# Substitutions in a minibinder against UPF0246 protein LAR_0480

The target is UPF0246 protein LAR_0480 from Limosilactobacillus reuteri subsp. reuteri.

Target sequence: MKIIISPARTMQVDTDSLLYKDLPEFLQQTKDILGWMRSLSYDELHKVWGNCSSRLAMKNYQWLQQMDLQRKLTPAIIAFTGLQYQYMAPSVFSEDGLKYVQDNLRILSGFYGILRPFDGIIPYRLGMGDMAPVNGYKNLYDFWGEQLYHELYKNNDLVISLASVEYEKAITPYLQTQDRFIKCIFGEEINGKIKQKATLAKMARGNMVRYLAENQIQTIEGVKQFNIGGYRFREDLSTDEKLVFELVK

Starting binder, the first template: MERLTHLEDILTGPEGEALRREIERRYFEMMRRGPSSESIERLMAFLKRHLTEDAYKEALEELFDD

Modelled complex:
């Protein structure tokens, strides 16, 4: 069983709290992306980054020129600092919890492809959905192609998705009949429908990872028992491909 | 890097510092009580009312990874 999560836009360098174990599996592809990004002007990169603030664009442009994929590496699970990762709180995992996520958790990335929790990475700015026609590919989904799908399903037939649609789209087009891909939905029931608010969903996804790691969950039935933060499983709203968790007011 | 240190680069001078501290107070109080759809929307409305478009986008990224 593999569990997938999204990265975060905010990141840190921390080479002291936990030691990284490996370089990323797709580091050559990351080098190709980096080379392409470095060939762009500031204005072209600003467009790739969705015309974010000029301050952020300049900061990331300057960092892009200086970054070194092999220096000052931070384990991926603590390099990302967004709300999902704050609620996951990987710094307080037990030794068994850290082993569980290393074996079962995979972090999707537009820049790195797929990361194990203890892969050594550097801060970057590139979303999977950004308008990045790397080296003549149509976009990052085209650039990665089937590579991420094959990595996730290598010696594995079950993926539990805690990722956003932006990142799931790198995998779902390639699913085969024998593959199990199960999305978790976290939301409020409004007029008989579950409505997911992105901010609350990120908190729930972080809590879910921590729950899975603390309890060494290896089965779908174990996933269904999640109830942290006021959520409960709704079997009546769920399918074989979708697990629905309702936030109870 | 501290999460709200980013806002120090945007919100400068006495008025900027006062606004940053009020944002910090509201954010950490919301987090202490347990965030809800309503409290998150209330904080986002406050940010949108008091920040420029670019500063608002940066604050959402900093606070909510949005």
């Amino acid at each position: 069983m593999k569990i997938i999560i999204s990265p975060a836009r905010t990141m840190q360098v921390d080479t002291d709290s936990l030691l990284y174990k490996d370089l990323p599996e797709f580091l050559q592809q990351t080098k190709d992306i980096l080379g392409w990004m470095r060939s762009l002007s500031y204005d072209e990169l600003h467009k790739v980054w969705g015309n974010c603030s000029s301050r952020l664009a300049m900061k990331n442009y300057q960092w892009l020129q200086q970054m070194d994929l092999q220096r000052k590496l931070t384990p991926a699970i603590i390099a990302f600092t967004g709300l999902q990762y704050q609620y996951m709180a990987p710094s307080v995992f037990s030794e068994d919890g850290l082993k569980y996520v290393q074996d079962n958790l995979r972090i999707l990335s537009g820049f790195y492809g797929i990361l194990r929790p203890f892969d050594g990475i550097i801060p970057y700015r590139l979303g999977m959905g950004d308008m990045a026609p790397v080296n003549g590919y149509k976009n990052l989904y085209d650039f990665w192609g089937e590579q991420l799908y094959h990595e996730l399903y290598k010696n594995n037939d079950l993926v539990i998705s805690l990722a956003s649609v932006e990142y799931e789209k790198a995998i779902t087009p390639y699913l085969q009949t024998q593959d199990r891909f199960i999305k978790c939905i976290f939301g409020e029931e409004i007029n008989g429908k579950i409505k997911q608010k992105a901010t609350l969903a990120k908190m729930a996804r972080g809590n879910m990872v921590r729950y899975l790691a603390e309890n060494q969950i290896q089965t779908i039935e174990g996933v269904k028992q999640f109830n942290i933060g006021g959520y409960r499983f709704r079997e009546d709203l769920s399918t074989d491909e979708k697990l629905v968790f309702e936030l109870v007011k | 890097m501290e999460r709200l240190t980013h806002l120090e680069d945007i919100l400068t001078g006495p008025e900027g510092e006062a606004l940053r501290r009020e944002i910090e107070r509201r954010y950490f109080e919301m987090m202490r009580r347990g965030p809800s759809s309503e409290s998150i929307e209330r904080l986002m409305a406050f940010l949108k009312r008091h920040l420029t478009e670019d500063a608002y986008k940066e604050a959402l990224e900093e606070l909510f990874d949005d």

All structures and outcomes here are computed predictions, and none has been checked by experiment.

## Trial 1: E58A+E61D

In binder helix 4, E58 contacts target S53, R55 and L56, while E61 pairs with target R9 and R125. What happens when both are shortened?

The variant ranks lower, so the template stays. D61 keeps both salt bridges, but A58 loses the hydrogen bond to S53 and the bridge to R55. That loss is a plausible cause, though neither substitution is tested alone.

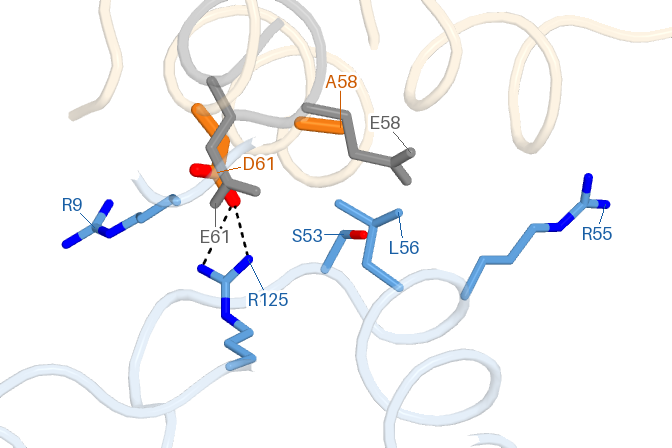
E58A and E61D near target R9, S53, R55, L56 and R125, with old side chains gray, new ones orange and target residues blue. These views use one predicted model apiece and draw its polar contacts as dashes; the description keeps to bonds found in a majority of the models.

## Trial 2: F28R

F28, in binder helix 2, makes no lasting contact with the target. Does replacing its ring with a positive charge matter?

The substitution is predicted to be tolerated, but is not kept. R28 finds no steady partner either, which probably explains the indifference.

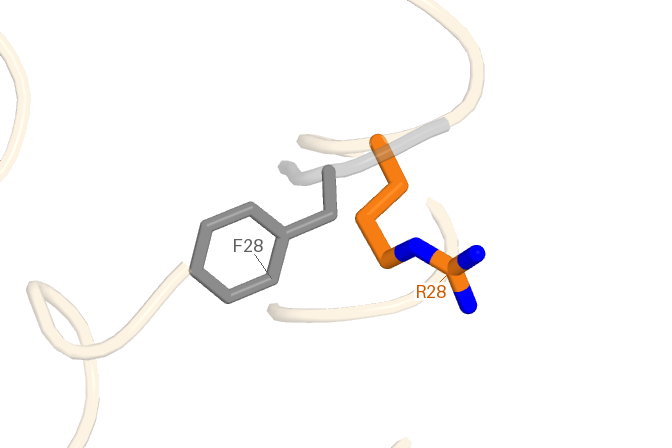
F28R, with no target residue near enough to show.

## Trial 3: D54H+F64L

In helix 4, binder D54 rests against target S53, while F64 touches target T199 and bonds through its backbone to target K202. How do histidine and leucine compare?

The pair scores below the template and is dropped. H54 still meets S53, and L64 stays against T199, which replaces K202 as its backbone partner. Neighboring binder D65 also changes partners, so a disturbed tail may contribute.

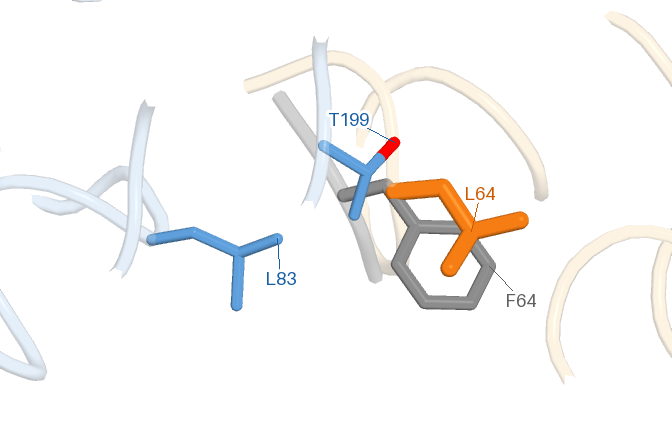
F64L beside target L83 and T199.

## Trial 4: D54E

Binder D54 lies against target S53. What if it keeps its charge but grows by one carbon?

The prediction is about level, and D54 stays. E54 holds the S53 contact and hydrogen-bonds to the backbone of target S54, apparently to little effect.

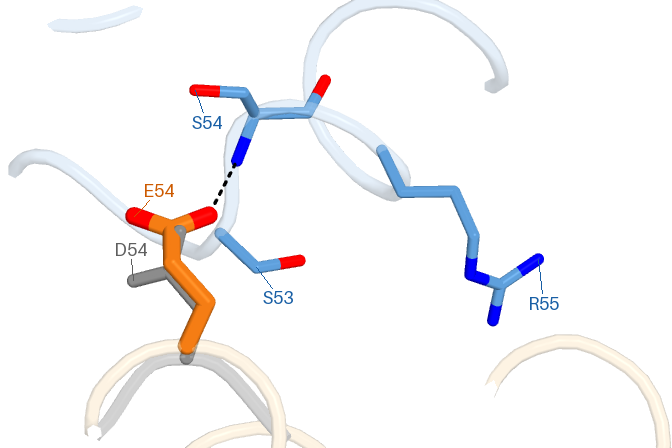
D54E with target S53, S54 and R55.

## Trial 5: Y27N+E61A

Binder Y27, in helix 2, grazes target L83 and Q86, while E61 bridges to target R9 and R125. What do smaller side chains do here?

By the model, this variant is less likely to bind, and it is set aside. N27 has no stable contact, and A61 only brushes target T10. Leaving the arginines without their polar partner could explain the drop, but Y27N may share responsibility.

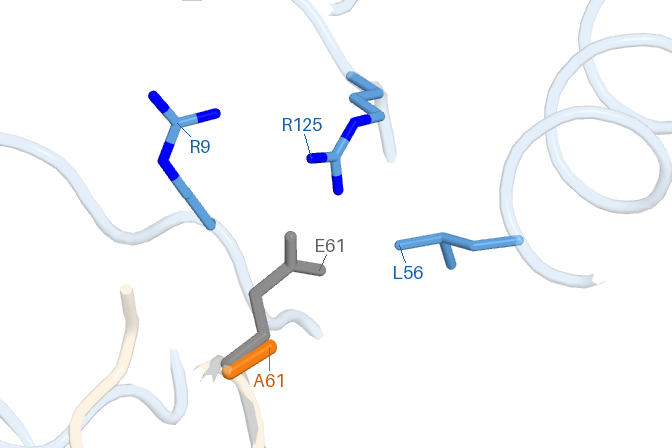
E61A near target R9, L56 and R125.

## Trial 6: R3N

R3, in the binder's opening loop, hydrogen-bonds to target Q86. How does the shorter, neutral asparagine fare?

It ranks alongside the template, which stays in place. N3 has no steady target contact, while binder M1 now meets Q86. The original bond appears dispensable.

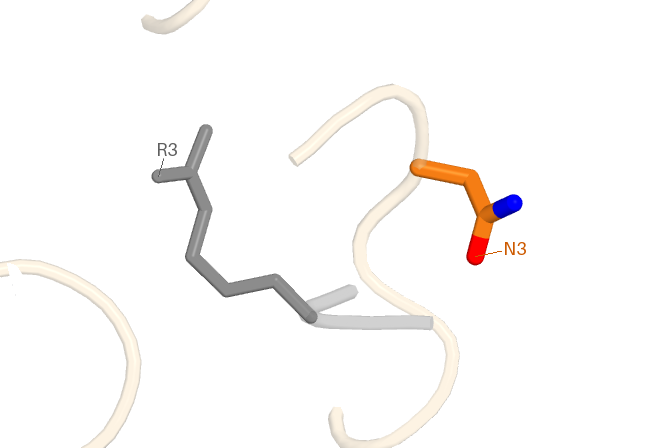
R3N, with the old binder laid onto the new pose and no target residue close enough to draw.

## Trial 7: D54Q

Binder D54 places an acid against target S53. What changes with a neutral amide?

The ranking hardly moves, and the substitution is not retained. Like glutamate, Q54 touches S53 and bonds to the backbone of target S54, suggesting that charge is unnecessary here.

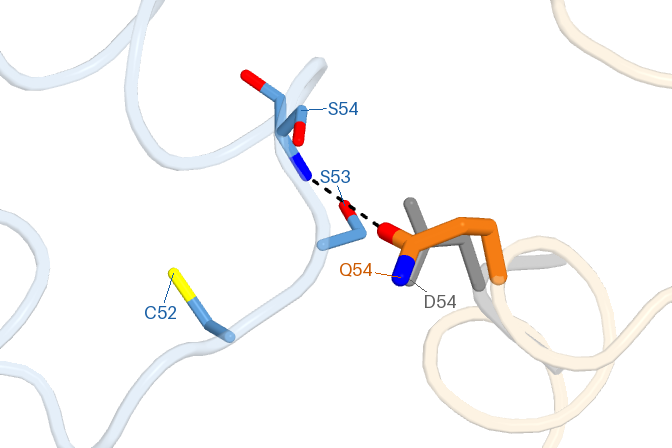
D54Q beside target C52, S53 and S54.

## Trial 8: E58D

Binder E58 hydrogen-bonds to target S53, pairs with R55 and leans on L56. What does a shorter acid do?

It comes out slightly ahead in the prediction, and E58D enters the template. D58 keeps all these partners, so the contacts do not explain the gain. A shorter side chain may give up less freedom on binding.

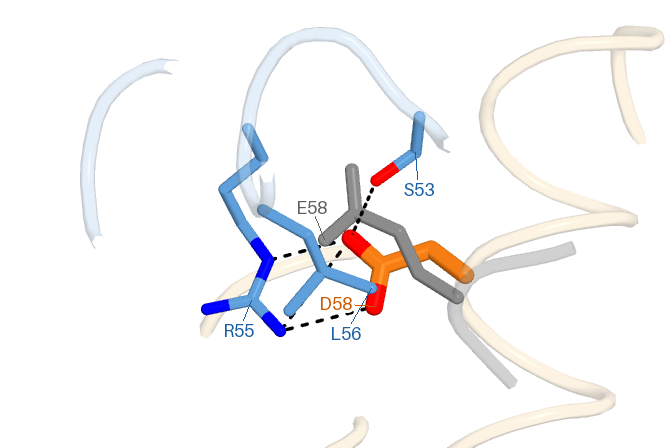
E58D among target S53, R55 and L56.

## Trial 9: S36A+D65W

Binder loop residue S36 skims target E188, L200 and K249. In the tail, binder D65 nestles against target A8 and G82 and hydrogen-bonds with the R9 backbone and K202. How do alanine and tryptophan fare?

Together they are predicted to be severely damaging, and both are discarded. A36 keeps the same faint contacts, whereas W65 merely grazes K202. The large ring probably cannot occupy the aspartate's polar niche, although its effect is not isolated.

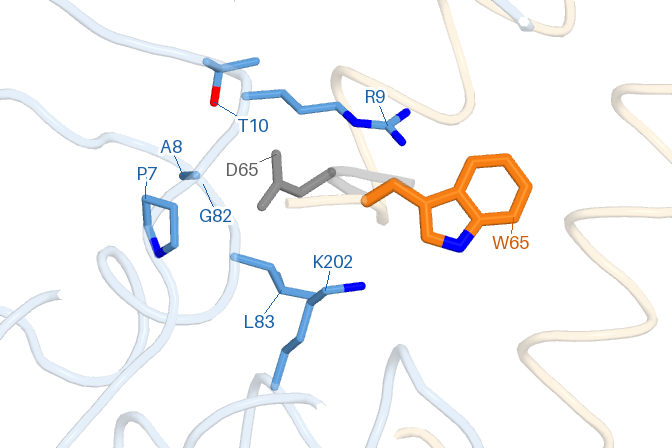
D65W with target residues including A8, R9, G82 and K202.

## Trial 10: E41D

In helix 3, binder E41 forms a salt bridge with target K197. Does the length of this acid matter?

The variant ranks slightly higher and becomes the template. D41 preserves the bridge, while binder M31 regains target Y87 and binder D65 bonds to the backbone of target T10. These distant adjustments may contribute.

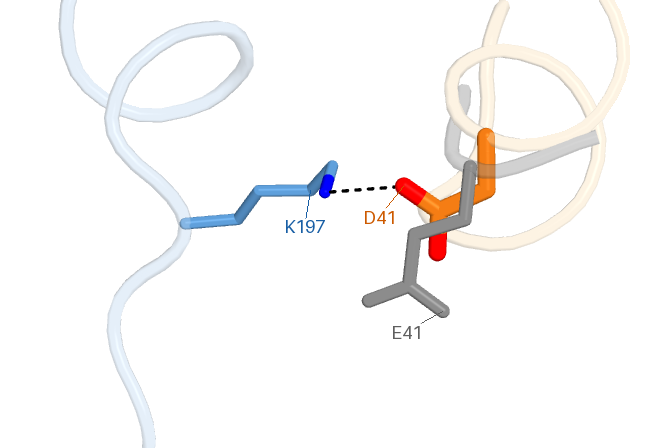
E41D facing target K197.

## Trial 11: I10E+D58E

Binder I10, in helix 1, lies against target R55, and binder D58 engages target S53, R55 and L56. What if both become glutamate?

The design falls behind in the prediction and is not kept. Both glutamates form salt bridges with R55, so an extra charge pair is no guarantee of progress. D58E undoes an earlier small gain, which may explain part of the decline; the share of I10E is unknown.

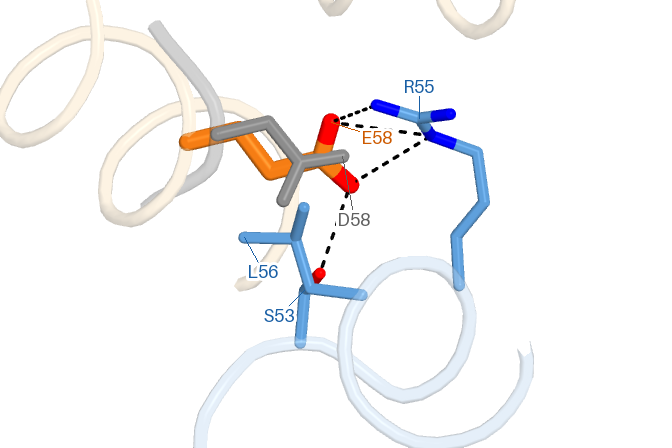
D58E near target S53, R55 and L56.

## Trial 12: D65I

Binder D65 touches target A8, R9 and G82 and bonds to the backbone of R9 and T10. How does a hydrophobic side chain compare?

Isoleucine scores below the template, so D65 remains. Only the bond from its own backbone to target K202 survives. A hydrocarbon side chain cannot accept hydrogen bonds, a likely reason for the loss.

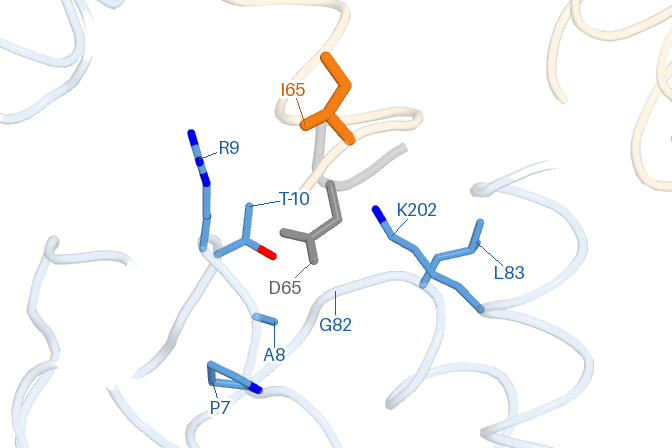
D65I with target residues including A8, R9, T10 and K202.

## Trial 13: E61Q

Binder E61 rests on target R9 and pairs with R125. What happens if it keeps its size but loses its charge?

The model treats the change as roughly neutral, and E61 stays. Q61 contacts target R9 and T10 and hydrogen-bonds to R125, so a polar group of this length seems sufficient.

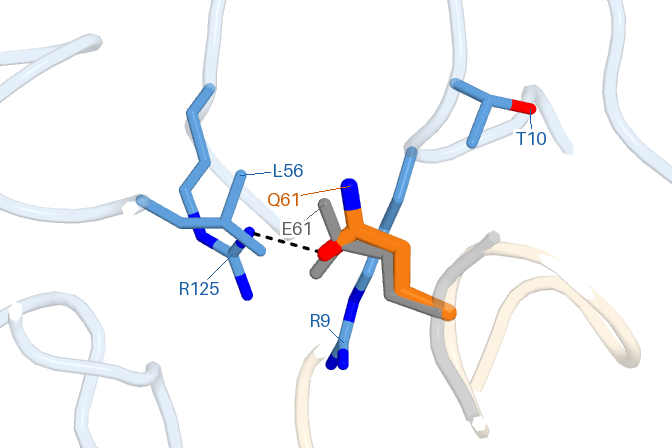
E61Q among target R9, T10, L56 and R125.

## Trial 14: D65K

Binder D65 bonds to the target backbone at R9 and T10. What follows from reversing its charge?

The substitution is predicted to be damaging and is dropped. K65 loses the aspartate's contacts and brings a positive charge close to R9. Repulsion probably adds to the cost of vacating the niche.

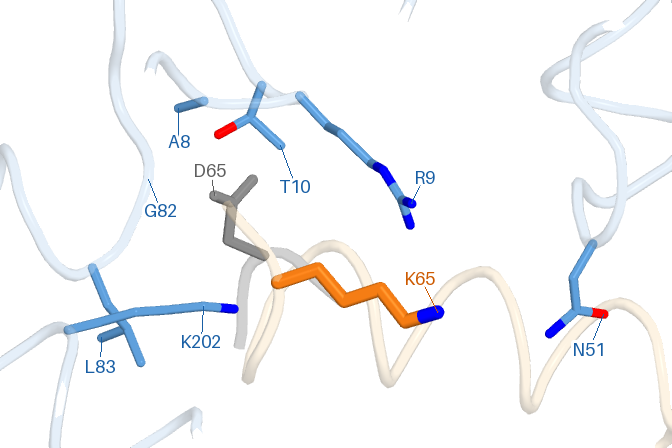
D65K with target residues including R9, T10, G82 and K202.

## Trial 15: S36E

Binder S36, in the loop before helix 3, only brushes target L200. What does a longer, acidic residue do?

It ranks lower, leaving the template unchanged. E36 gains a salt bridge with target K249, but other contacts disappear, including that of binder M31 with target Y87. That contact also vanishes in tolerated variants, so the cause is unclear.

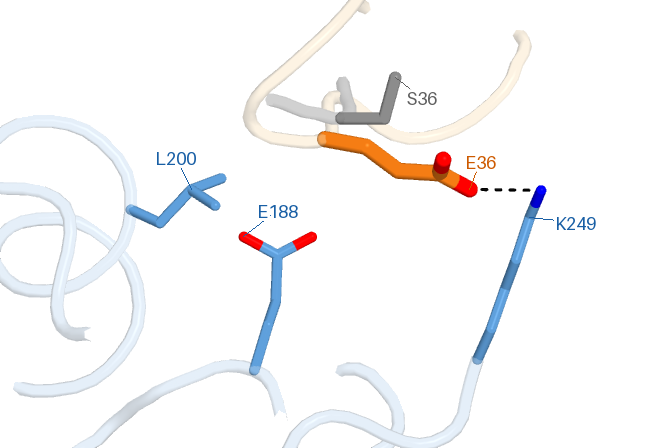
S36E near target E188, L200 and K249.

## Trial 16: D66L

The binder's C-terminal D66 pairs with target K202 and bonds through its backbone to target R9. How does leucine fare there?

By the model, the variant is slightly more likely to bind, and it becomes the template. L66 settles against target T199, while binder D65 takes over the K202 salt bridge. The tail seems to gain a nonpolar contact without sacrificing the charge pair.

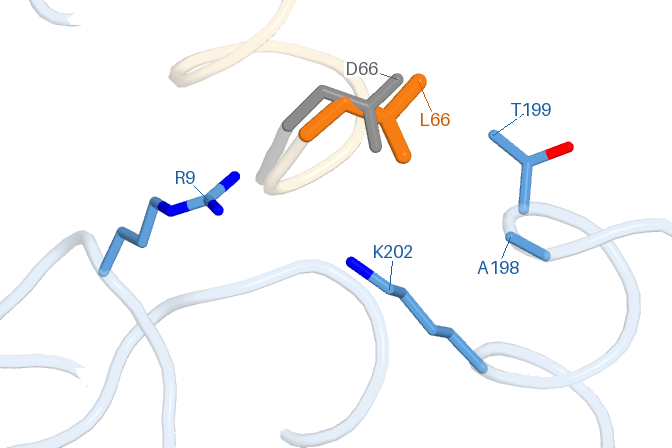
D66L beside target R9, A198, T199 and K202.

## Trial 17: D54E

In this template, binder D54 touches target S53 and bonds to the S54 backbone. What does glutamate do in this setting?

It scores about the same and is not adopted. E54 reproduces both contacts, so its extra reach appears to add nothing.

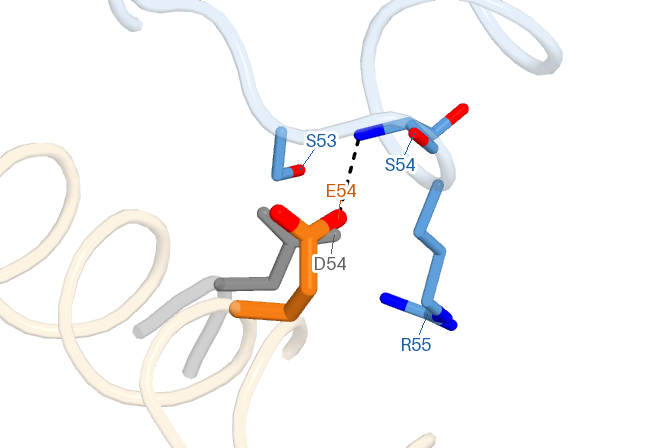
D54E alongside target S53, S54 and R55.

## Trial 18: E2R+D54E

Binder E2, in the opening loop, has no regular target partner, while D54 meets target S53 and S54. What happens when they change together?

The pair ranks slightly higher, and both are kept. R2 lies against target Q86, and E54 maintains the existing contacts. Since D54E alone is neutral on this template, the gain probably comes from E2R or from the combination.

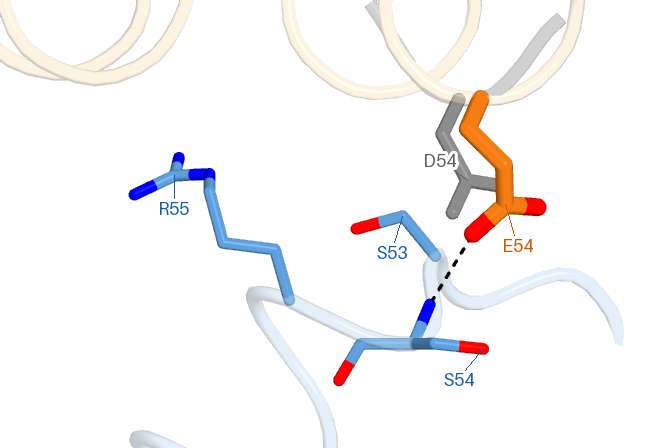
D54E next to target S53, S54 and R55.

## What the predictions favor

The best design carries E2R+E41D+D54E+E58D+D66L. Although each step is slight, it ranks far above the start, and its interface is predicted with confidence.

Final sequence: MRRLTHLEDILTGPEGEALRREIERRYFEMMRRGPSSESIDRLMAFLKRHLTEEAYKDALEELFDL

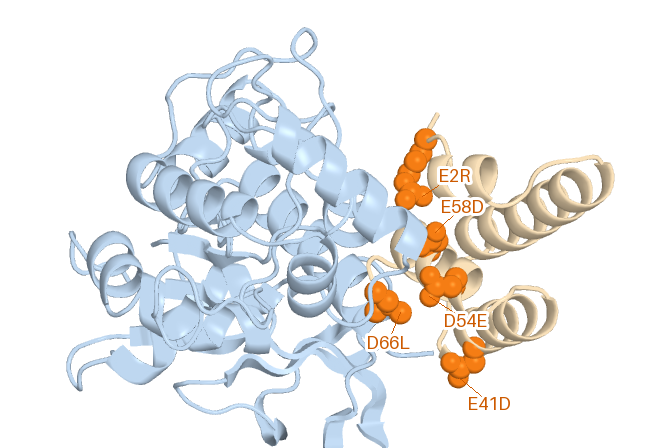
The final complex, with the target pale blue, the binder pale orange and side chains that differ from the start as orange spheres.

The predictions favor short acids facing this target's basic and polar groups. Binder D65 is the clearest case, fitting beside target A8, R9, G82 and K202. Aspartate also edges out glutamate at binder position 58, facing target S53 and R55, and at 41, facing target K197. Binder position 61 accepts glutamate or glutamine against target R9 and R125, while 54 tolerates either acid or glutamine.

Nonpolar contacts complete the modelled interface. Binder M31 meets target Y87, binder P35 meets target M203, and binder I40 and F64 meet target T199, though none is tested alone. Leucine at binder position 66 is modestly favored, as is, probably, arginine at 2.

The predictions argue against hydrophobic or positive residues at binder position 65 and against glutamate at 36. Alanine at 58 or 61 also looks unfavorable, though that evidence comes only from paired substitutions.